Shaping an antibody Fv against dodecin

The target is the bacterial flavin-binding protein dodecin: MPTYTVTIVNEHFTQSGEQESSDNIEAWKSAISSAIAIGADQVSHGSPFFGAEVIVTQGKQQLGRYVVSVGATSLKD

The starting antibody Fv, numbered sequentially along each chain, is: VH: EVQLVQSGAEVKKPGASVKVSCKASGYTFTGYDMHWVRQAPGQGLEWIGYIFPEKGIQTYRRKFQGRVTMTADTSTSTVYMELSSLRSEDTAVYYCARALRARASRSAFDYWGQGTLVTVSS VL: DVQVTQSPSSLSASVGDRVTITCRSSQSLLDGDGKNLLSWYLHKPGKAPQLLIYEASTRASGVPDRFSGSGSGTDFTLTISSLQPEDFATYYCQQVQTIAPTFGQGTKVEIK

Predicted complex (target, then binder):
Amino acid sequence: MPTYTVTIVNEHFTQSGEQESSDNIEAWKSAISSAIAIGADQVSHGSPFFGAEVIVTQGKQQLGRYVVSVGATSLKD
Amino acid sequence: EVQLVQSGAEVKKPGASVKVSCKASGYTFTGYDMHWVRQAPGQGLEWIGYIFPEKGIQTYRRKFQGRVTMTADTSTSTVYMELSSLRSEDTAVYYCARALRARASRSAFDYWGQGTLVTVSS
Amino acid sequence: DVQVTQSPSSLSASVGDRVTITCRSSQSLLDGDGKNLLSWYLHKPGKAPQLLIYEASTRASGVPDRFSGSGSGTDFTLTISSLQPEDFATYYCQQVQTIAPTFGQGTKVEIK
Repeated sequence: MPTYTVTIVNEHFTQSGEQESSDNIEAWKSAISSAIAIGADQVSHGSPFFGAEVIVTQGKQQLGRYVVSVGATSLKD
Repeated sequence: EVQLVQSGAEVKKPGASVKVSCKASGYTFTGYDMHWVRQAPGQGLEWIGYIFPEKGIQTYRRKFQGRVTMTADTSTSTVYMELSSLRSEDTAVYYCARALRARASRSAFDYWGQGTLVTVSS
Repeated sequence: DVQVTQSPSSLSASVGDRVTITCRSSQSLLDGDGKNLLSWYLHKPGKAPQLLIYEASTRASGVPDRFSGSGSGTDFTLTISSLQPEDFATYYCQQVQTIAPTFGQGTKVEIK
């Protein structure tokens, strides 16, 4: 299976790792899911929101960019 | 016993690169994040980033993006931190530090290397 | 970045004194498991930092019981019940809630 590099980045950090996926579409689904999981973890542990860019590359070629946002805000009191 | 042994002091000129090593022993190397922290003269502690050796996942504080590279050699249980385009403000003692918990984010650093002084001067 | 701010920046004390250092976070450090993701370190010049307290109140292995941590949410305290000669050092709090952890600016404890 092809190898992709997933980069998740915002104003505070940049994280990169490799993953294997069957094609570009599955690479994107997996990368977005990873960013959502990070955001859910951050928000459930006290952060009111999480936002980051998700960048997928294969070799030196950037295949595209997404923005992922996760938020939870108290309503009331 | 957990030990982290770092490479020796370095003197560099502005614009150069430095690569500091941290050899780990006494635990399952690949299961723990390895962090890097520096302290410039007269300053506090500054977190740089970490690497998770099992998967090669690297995470850096944004200000170091593009200048820092962390790698791990699992055959020698050694992590490396390379900092490029050095400036005088990069003069600091650089520490490696192990995450307290295996395979977990958001933990304290329980074991530290002895520190490596990097001096950047013209 | 989540800011953690220590108070005071420095203090002078004598052996035997009770010392209190505070750390305030710009957001709650209480996680979904009920743990406060705040650590305390001791640092002496020429030596590696030493972990004292993690999860706000848990003493690290080998740390004397004169060191205690307390607090929850945004406000945390390190207490040294009876200061010893080896305790003159700089103390740092650290939040580890976010992906990019941050240290407080440090509190220098000096001999009076």

Every structure and outcome here is computed by prediction, and none is measured in an assay.

We begin with heavy-chain Gln58Leu, in CDR-H2. Of the two, the starting design and this mutant, the better predicted binder is the mutant. Either residue hydrogen-bonds to target Ser16 backbone to backbone, so the local contacts don't explain the gain. Elsewhere, light-chain Gly32 picks up a backbone hydrogen bond with target Ser44. This mutant becomes the running best.

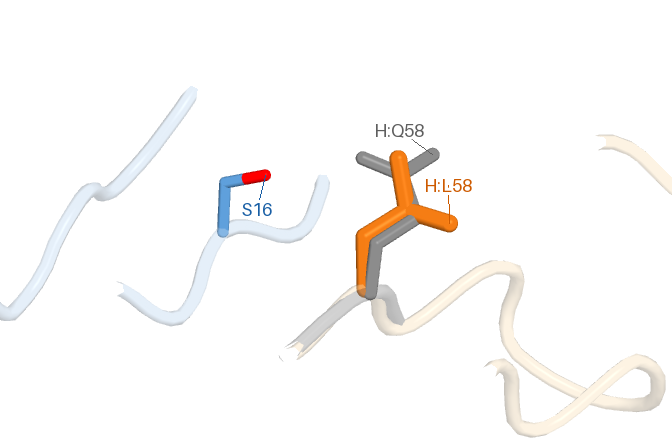
Heavy-chain Gln58Leu beside target Ser16, with the old side chain gray, the new one orange and the target blue. Only one of the repeated predictions is pictured each time, with dashes for its possible hydrogen bonds; the text goes by what most predictions agree on, which may be fewer bonds.

Next is light-chain Gly32Trp, in CDR-L1. Modelled binding, relative to the running best, moves downward. The tryptophan keeps the backbone bond to target Ser44 and rests against that residue, but light-chain Ile99 loses its packing with target Gln42. That loss may outweigh new contacts elsewhere with target Asp41 and His45. We keep glycine.

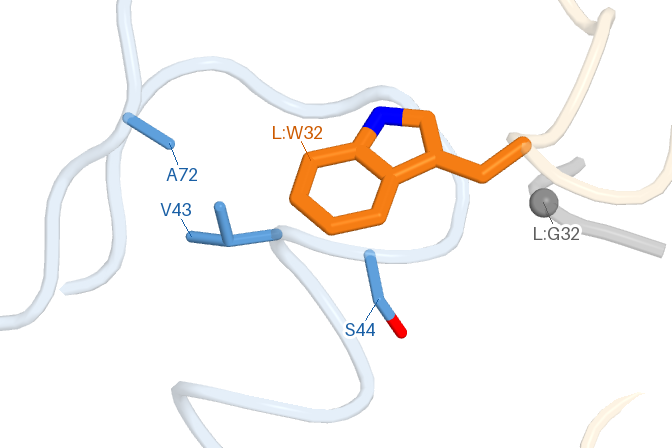
Light-chain Gly32Trp with target Val43, Ser44 and Ala72.

Now we pair heavy-chain Ser105Gly, in CDR-H3, with light-chain Thr98Val, in CDR-L3. In the prediction, the pair appears to compromise binding. Glycine gives up serine's faint contact with target Asp41, while valine settles against target Gln42. Light-chain Ile99 loses that same glutamine, and light-chain Gly32 loses its bond to target Ser44. We can't divide the blame, and neither swap stays.

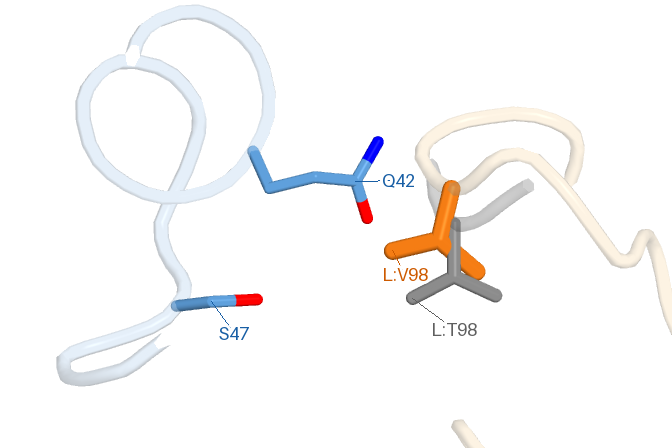
Light-chain Thr98Val with target Gln42 and Ser47.

What about light-chain Gly32Ala? It would seem to leave predicted affinity about where it was. Alanine loses the backbone bond to target Ser44 and only grazes target His45, which suggests that this bond is not decisive by itself. The running best stands.

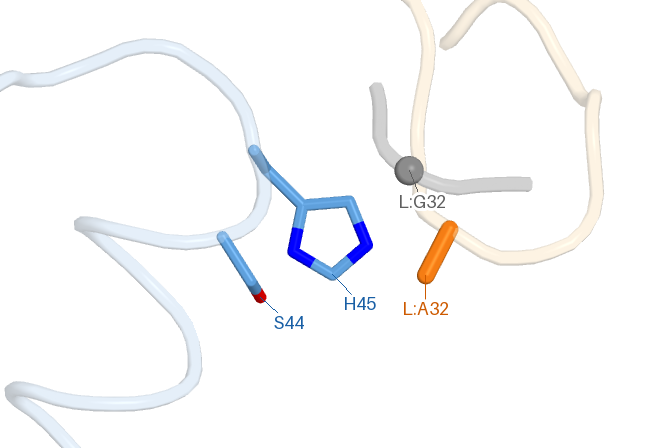
Light-chain Gly32Ala with target Ser44 and His45.

Take light-chain Asp31Tyr, in CDR-L1, together with light-chain Thr98His. Between this mutant and the running best, the prediction favors the running best. Tyrosine lies against target His45 as aspartate did, and the new histidine reaches target Gly46 and hydrogen-bonds to Ser47. The cost may lie elsewhere, since other binder residues lose packing with target His45 and His12, and the bond to target Ser44 goes. We drop both swaps.

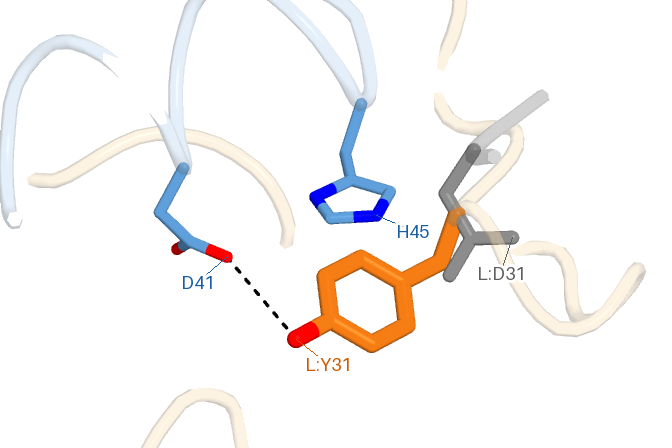
Light-chain Asp31Tyr with target Asp41 and His45.

After light-chain Asp31Ser plus light-chain Ile99His, in CDR-L3, computed binding moves sharply downward. The aspartate had touched target His45, and the isoleucine target Phe13 and Gln42. The mutant can't be placed reliably on the target, so we have no new contacts to read. A polar ring may suit isoleucine's spot poorly, but that is a guess. Neither swap is kept.

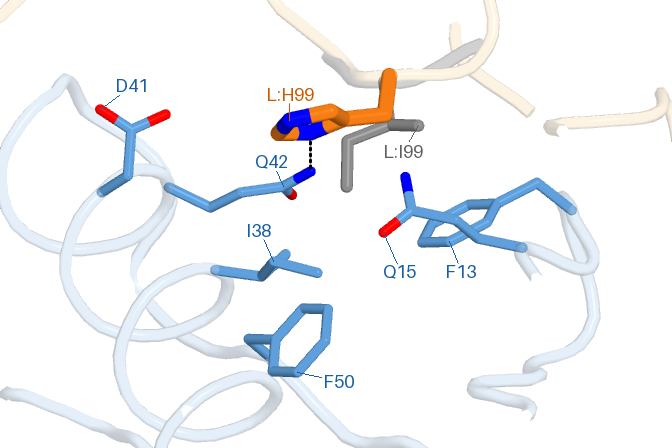
Light-chain Ile99His among target residues including Phe13, Ile38 and Gln42.

Now combine heavy-chain Arg106Gln, in CDR-H3, with light-chain Gly32Trp. This appears to boost predicted binding greatly. Glutamine gives up arginine's salt bridge to target Asp41 and hydrogen bond to target His45, yet still leans on that histidine, joined by light-chain Leu37. The tryptophan covers target Val43 as well as Ser44 and keeps the backbone bond.

Remember that the tryptophan alone fared worse, so in its presence glutamine makes the difference. Perhaps the shorter, neutral side chain lets the large ring seat better against the target's helix. Both swaps enter the running best.

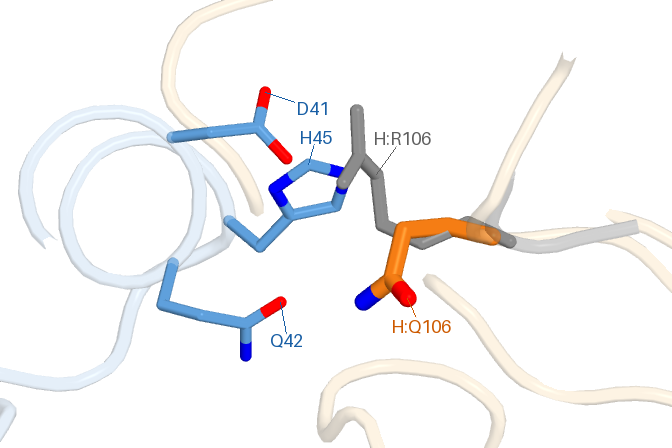
Heavy-chain Arg106Gln with target Asp41, Gln42 and His45.

Then comes heavy-chain Gln106Arg with light-chain Gln97Asn, in CDR-L3. The pair would seem to leave modelled affinity far lower. Arginine recovers its salt bridge to target Asp41, and asparagine still holds target His45, though glutamine's backbone bond to target Gln42 is gone. Light-chain Trp32 trades its packing with target Val43 and bond to Ser44 for contacts with His45. That fits the idea that arginine unsettles the tryptophan, although asparagine may share the blame. We keep both glutamines.

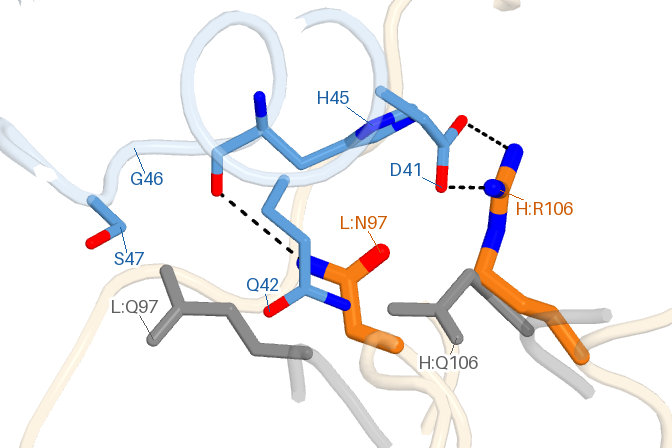
Light-chain Gln97Asn and heavy-chain Gln106Arg with target residues including Asp41, Gln42 and His45.

Consider heavy-chain Asp33Asn, in CDR-H1. Of mutant and running best, the one expected to bind better is the running best. The swap removes a negative charge, but neither residue makes lasting contact with the target, so the contacts offer no explanation. Aspartate stays.

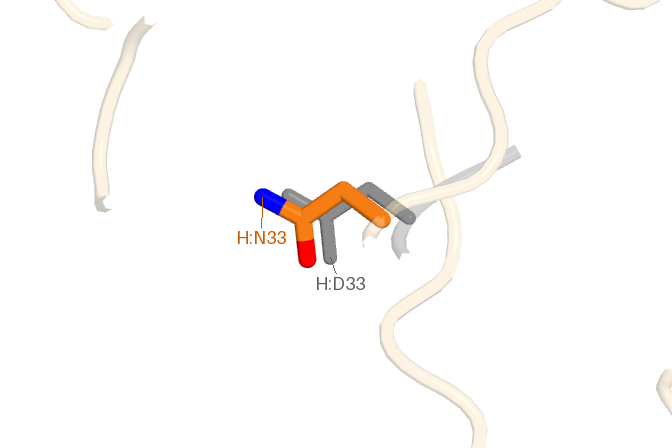
Heavy-chain Asp33Asn, with no target residue near enough to draw.

With heavy-chain Leu58Ile and light-chain Leu37Met, in CDR-L1, predicted binding moves steeply downward. Isoleucine preserves the backbone bond to target Ser16, while methionine only brushes target His45, where leucine sat snugly. Looser packing there is a plausible cause, though the swaps aren't tested apart. Both leucines remain.

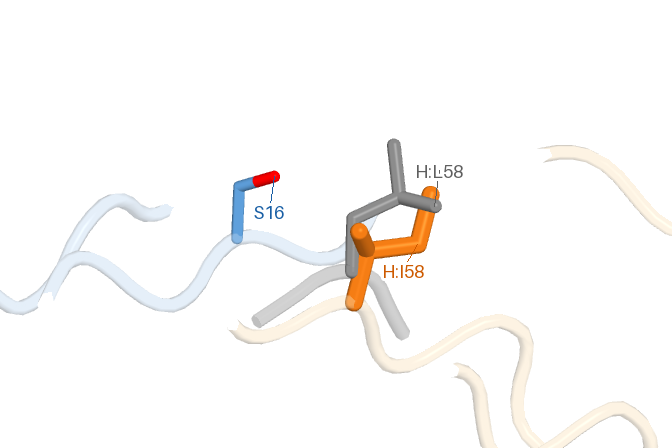
Heavy-chain Leu58Ile with target Ser16.

Our next mutant carries heavy-chain Phe52Asp, in CDR-H2, and light-chain Pro101Ser, in CDR-L3. As computed, it appears to improve binding. Neither position steadily touches the target, before or after, so the effect is presumably indirect, perhaps through loop shape. At target His12, light-chain Ala100 gains packing and light-chain Asp1 trades packing for a hydrogen bond, while the heavy chain loses some contact with target Phe13 and Gln15. We carry both swaps forward without knowing which one matters.

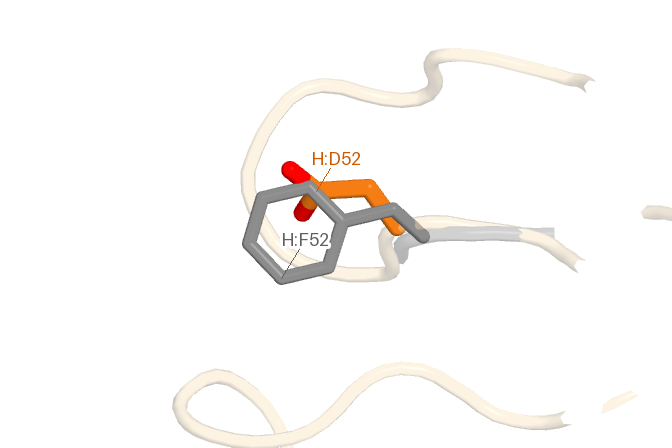
Heavy-chain Phe52Asp, with no target residue within drawing range.

Turn to light-chain Gln97His. It would seem to leave predicted affinity much lower. Like glutamine, histidine packs against target His45 and hydrogen-bonds to its backbone, and it even adds contact with target Gly46. These contacts don't account for the drop. Glutamine stays.

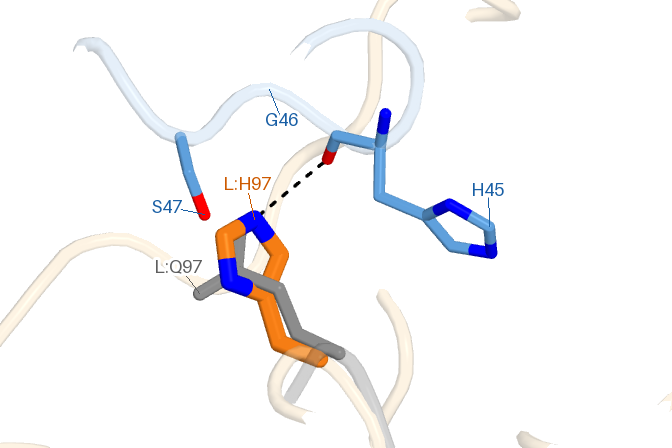
Light-chain Gln97His with target His45, Gly46 and Ser47.

Now try heavy-chain Thr in place of glutamine, the swap Gln106Thr. Of this mutant and the running best, neither is clearly the better predicted binder. Glutamine, in the current design, hydrogen-bonds to target Gln42, whereas threonine bonds to and rests against target His45. One neutral polar contact apparently substitutes for another, and we stay with glutamine.

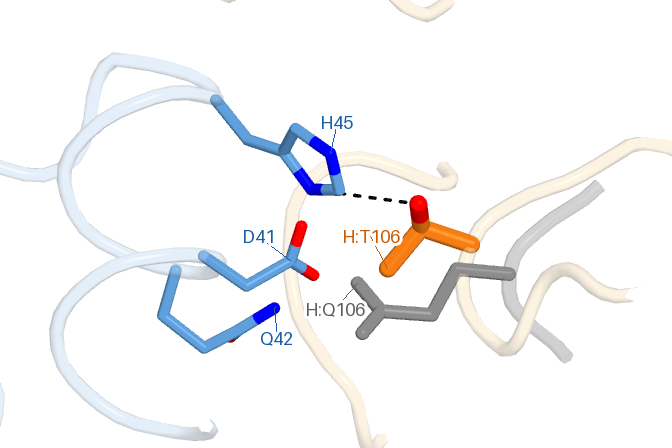
Heavy-chain Gln106Thr with target Asp41, Gln42 and His45.

After heavy-chain Thr59Ile, in CDR-H2, modelled binding moves far downward. Threonine both touches and hydrogen-bonds to Gln15 on the target's strand. Isoleucine packs against target Gln15 and Phe13 but has no hydroxyl to make the bond, and the added packing seems a poor exchange. Threonine is retained.

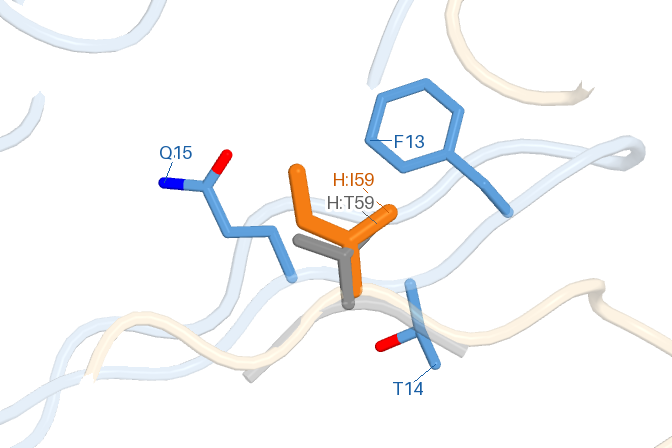
Heavy-chain Thr59Ile with target Phe13, Thr14 and Gln15.

Next is light-chain Ile99Gln. In the prediction, it appears to compromise binding severely. Glutamine still meets target Phe13 but loses both the packing and the backbone hydrogen bond with target Gln42. A branched hydrophobic side chain may be what bridges the target's strand and helix here. We keep isoleucine.

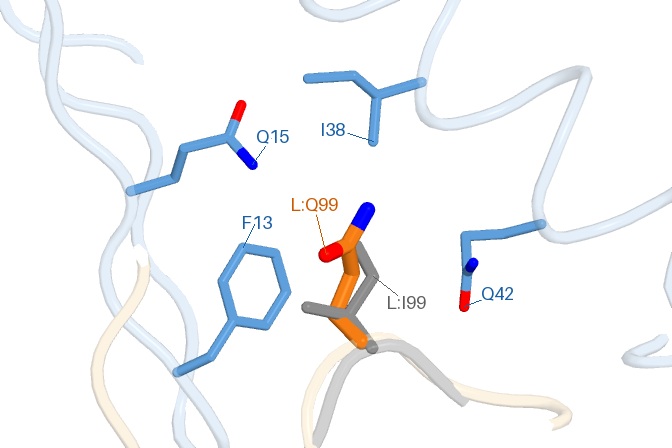
Light-chain Ile99Gln with target Phe13, Gln15, Ile38 and Gln42.

What about heavy-chain Thr59Asn? It would seem to leave computed affinity far lower. Asparagine keeps both the packing and the hydrogen bond with target Gln15, so the contacts alone don't tell us why. Taken with the isoleucine result, it suggests that threonine's compact shape and its hydroxyl matter together. The running best is unchanged.

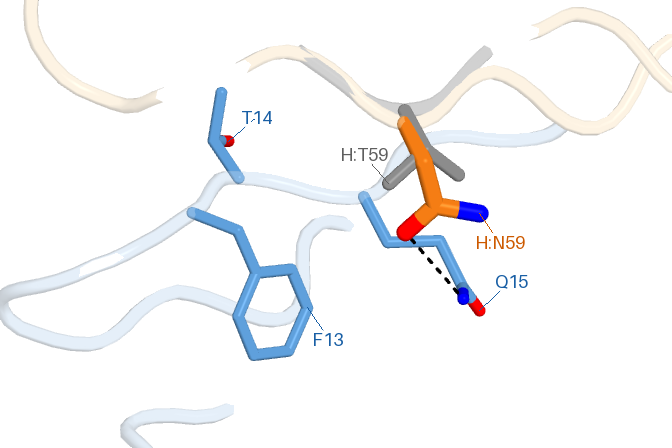
Heavy-chain Thr59Asn with target Phe13, Thr14 and Gln15.

Take light-chain Asp31Ser by itself. Between this mutant and the running best, predicted binding favors neither. Serine lies against target His45 just as aspartate does, so the charge looks dispensable. This also points to light-chain Ile99His as the likelier trouble in the earlier pair, though the surrounding design has changed since. Aspartate stays.

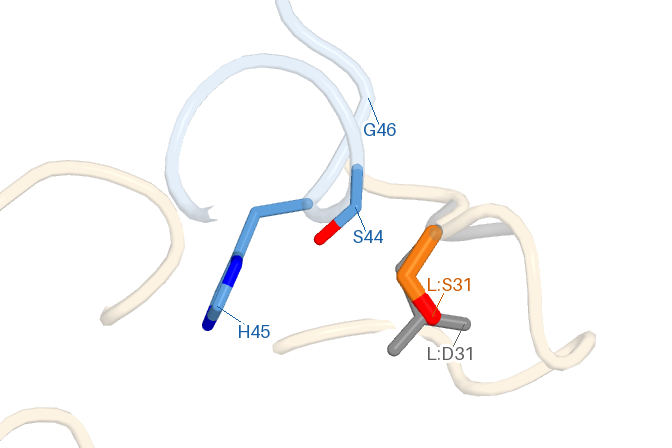
Light-chain Asp31Ser with target Ser44, His45 and Gly46.

With light-chain Gln97Tyr, expected binding moves sharply downward. Tyrosine keeps glutamine's hold on target His45 and adds hydrogen bonding there and to target Gly46. But its light-chain neighbors pay: Trp32 loses its bond to target Ser44, Leu37 its packing with target His45, and Ile99 its bond to target Gln42. The bulky ring probably disturbs their fit, and we leave it out.

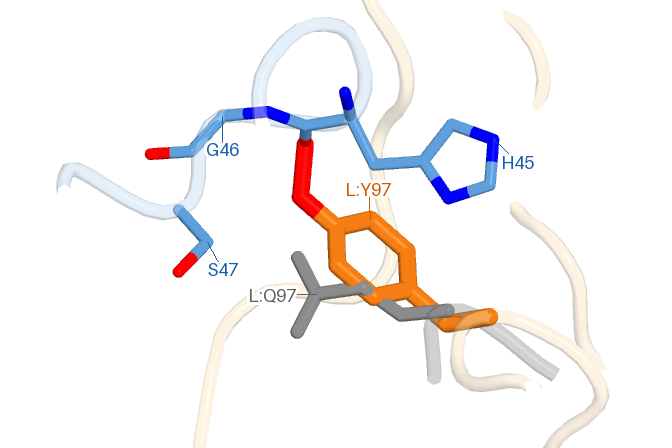
Light-chain Gln97Tyr with target His45, Gly46 and Ser47.

So the overall best carries heavy-chain Phe52Asp, Gln58Leu and Arg106Gln, with light-chain Gly32Trp and Pro101Ser. It is predicted to bind far better than the starting design, and its interface is modelled with confidence.

Its sequence is: VH: EVQLVQSGAEVKKPGASVKVSCKASGYTFTGYDMHWVRQAPGQGLEWIGYIDPEKGILTYRRKFQGRVTMTADTSTSTVYMELSSLRSEDTAVYYCARALRARASQSAFDYWGQGTLVTVSS VL: DVQVTQSPSSLSASVGDRVTITCRSSQSLLDWDGKNLLSWYLHKPGKAPQLLIYEASTRASGVPDRFSGSGSGTDFTLTISSLQPEDFATYYCQQVQTIASTFGQGTKVEIK

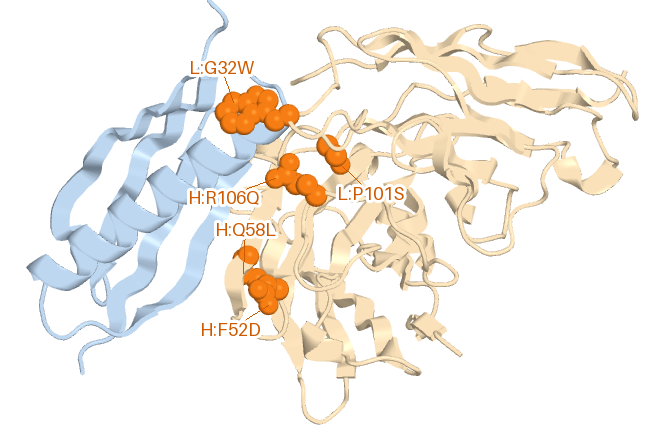
The whole final complex, with the target pale blue, the binder pale orange and the side chains that differ from the start as orange spheres.

What does this target want? The predictions favor a binder that holds the stretch from Val9 to Ser16 together with the end of the helix, from Gln42 to His45. Along the former, heavy-chain Leu58, Tyr60 and Arg62 make backbone hydrogen bonds with target Ser16, Thr14 and His12, and light-chain Asp1 and Ala100 also meet that histidine. Heavy-chain position 59 does best with a small, hydroxyl-bearing threonine against target Gln15.

At the helix, they favor a hydrophobic light-chain Ile99 spanning target Phe13 and Gln42, a flexible light-chain Gln97 bonding to the backbone of target His45, and light-chain Leu37 packed against the same histidine. A large light-chain Trp32 over target Val43, Ser44 and Ala72 does well when heavy-chain position 106 is neutral and polar, either glutamine or threonine. Light-chain position 31 accepts aspartate or serine.

They argue against rings at light-chain position 97, polar side chains at light-chain position 99, isoleucine or asparagine at heavy-chain position 59, and asparagine in place of heavy-chain Asp33. They also disfavor arginine at heavy-chain position 106 alongside the tryptophan, despite its salt bridge. In these predictions, a new contact has to be weighed against what it costs the rest of the interface.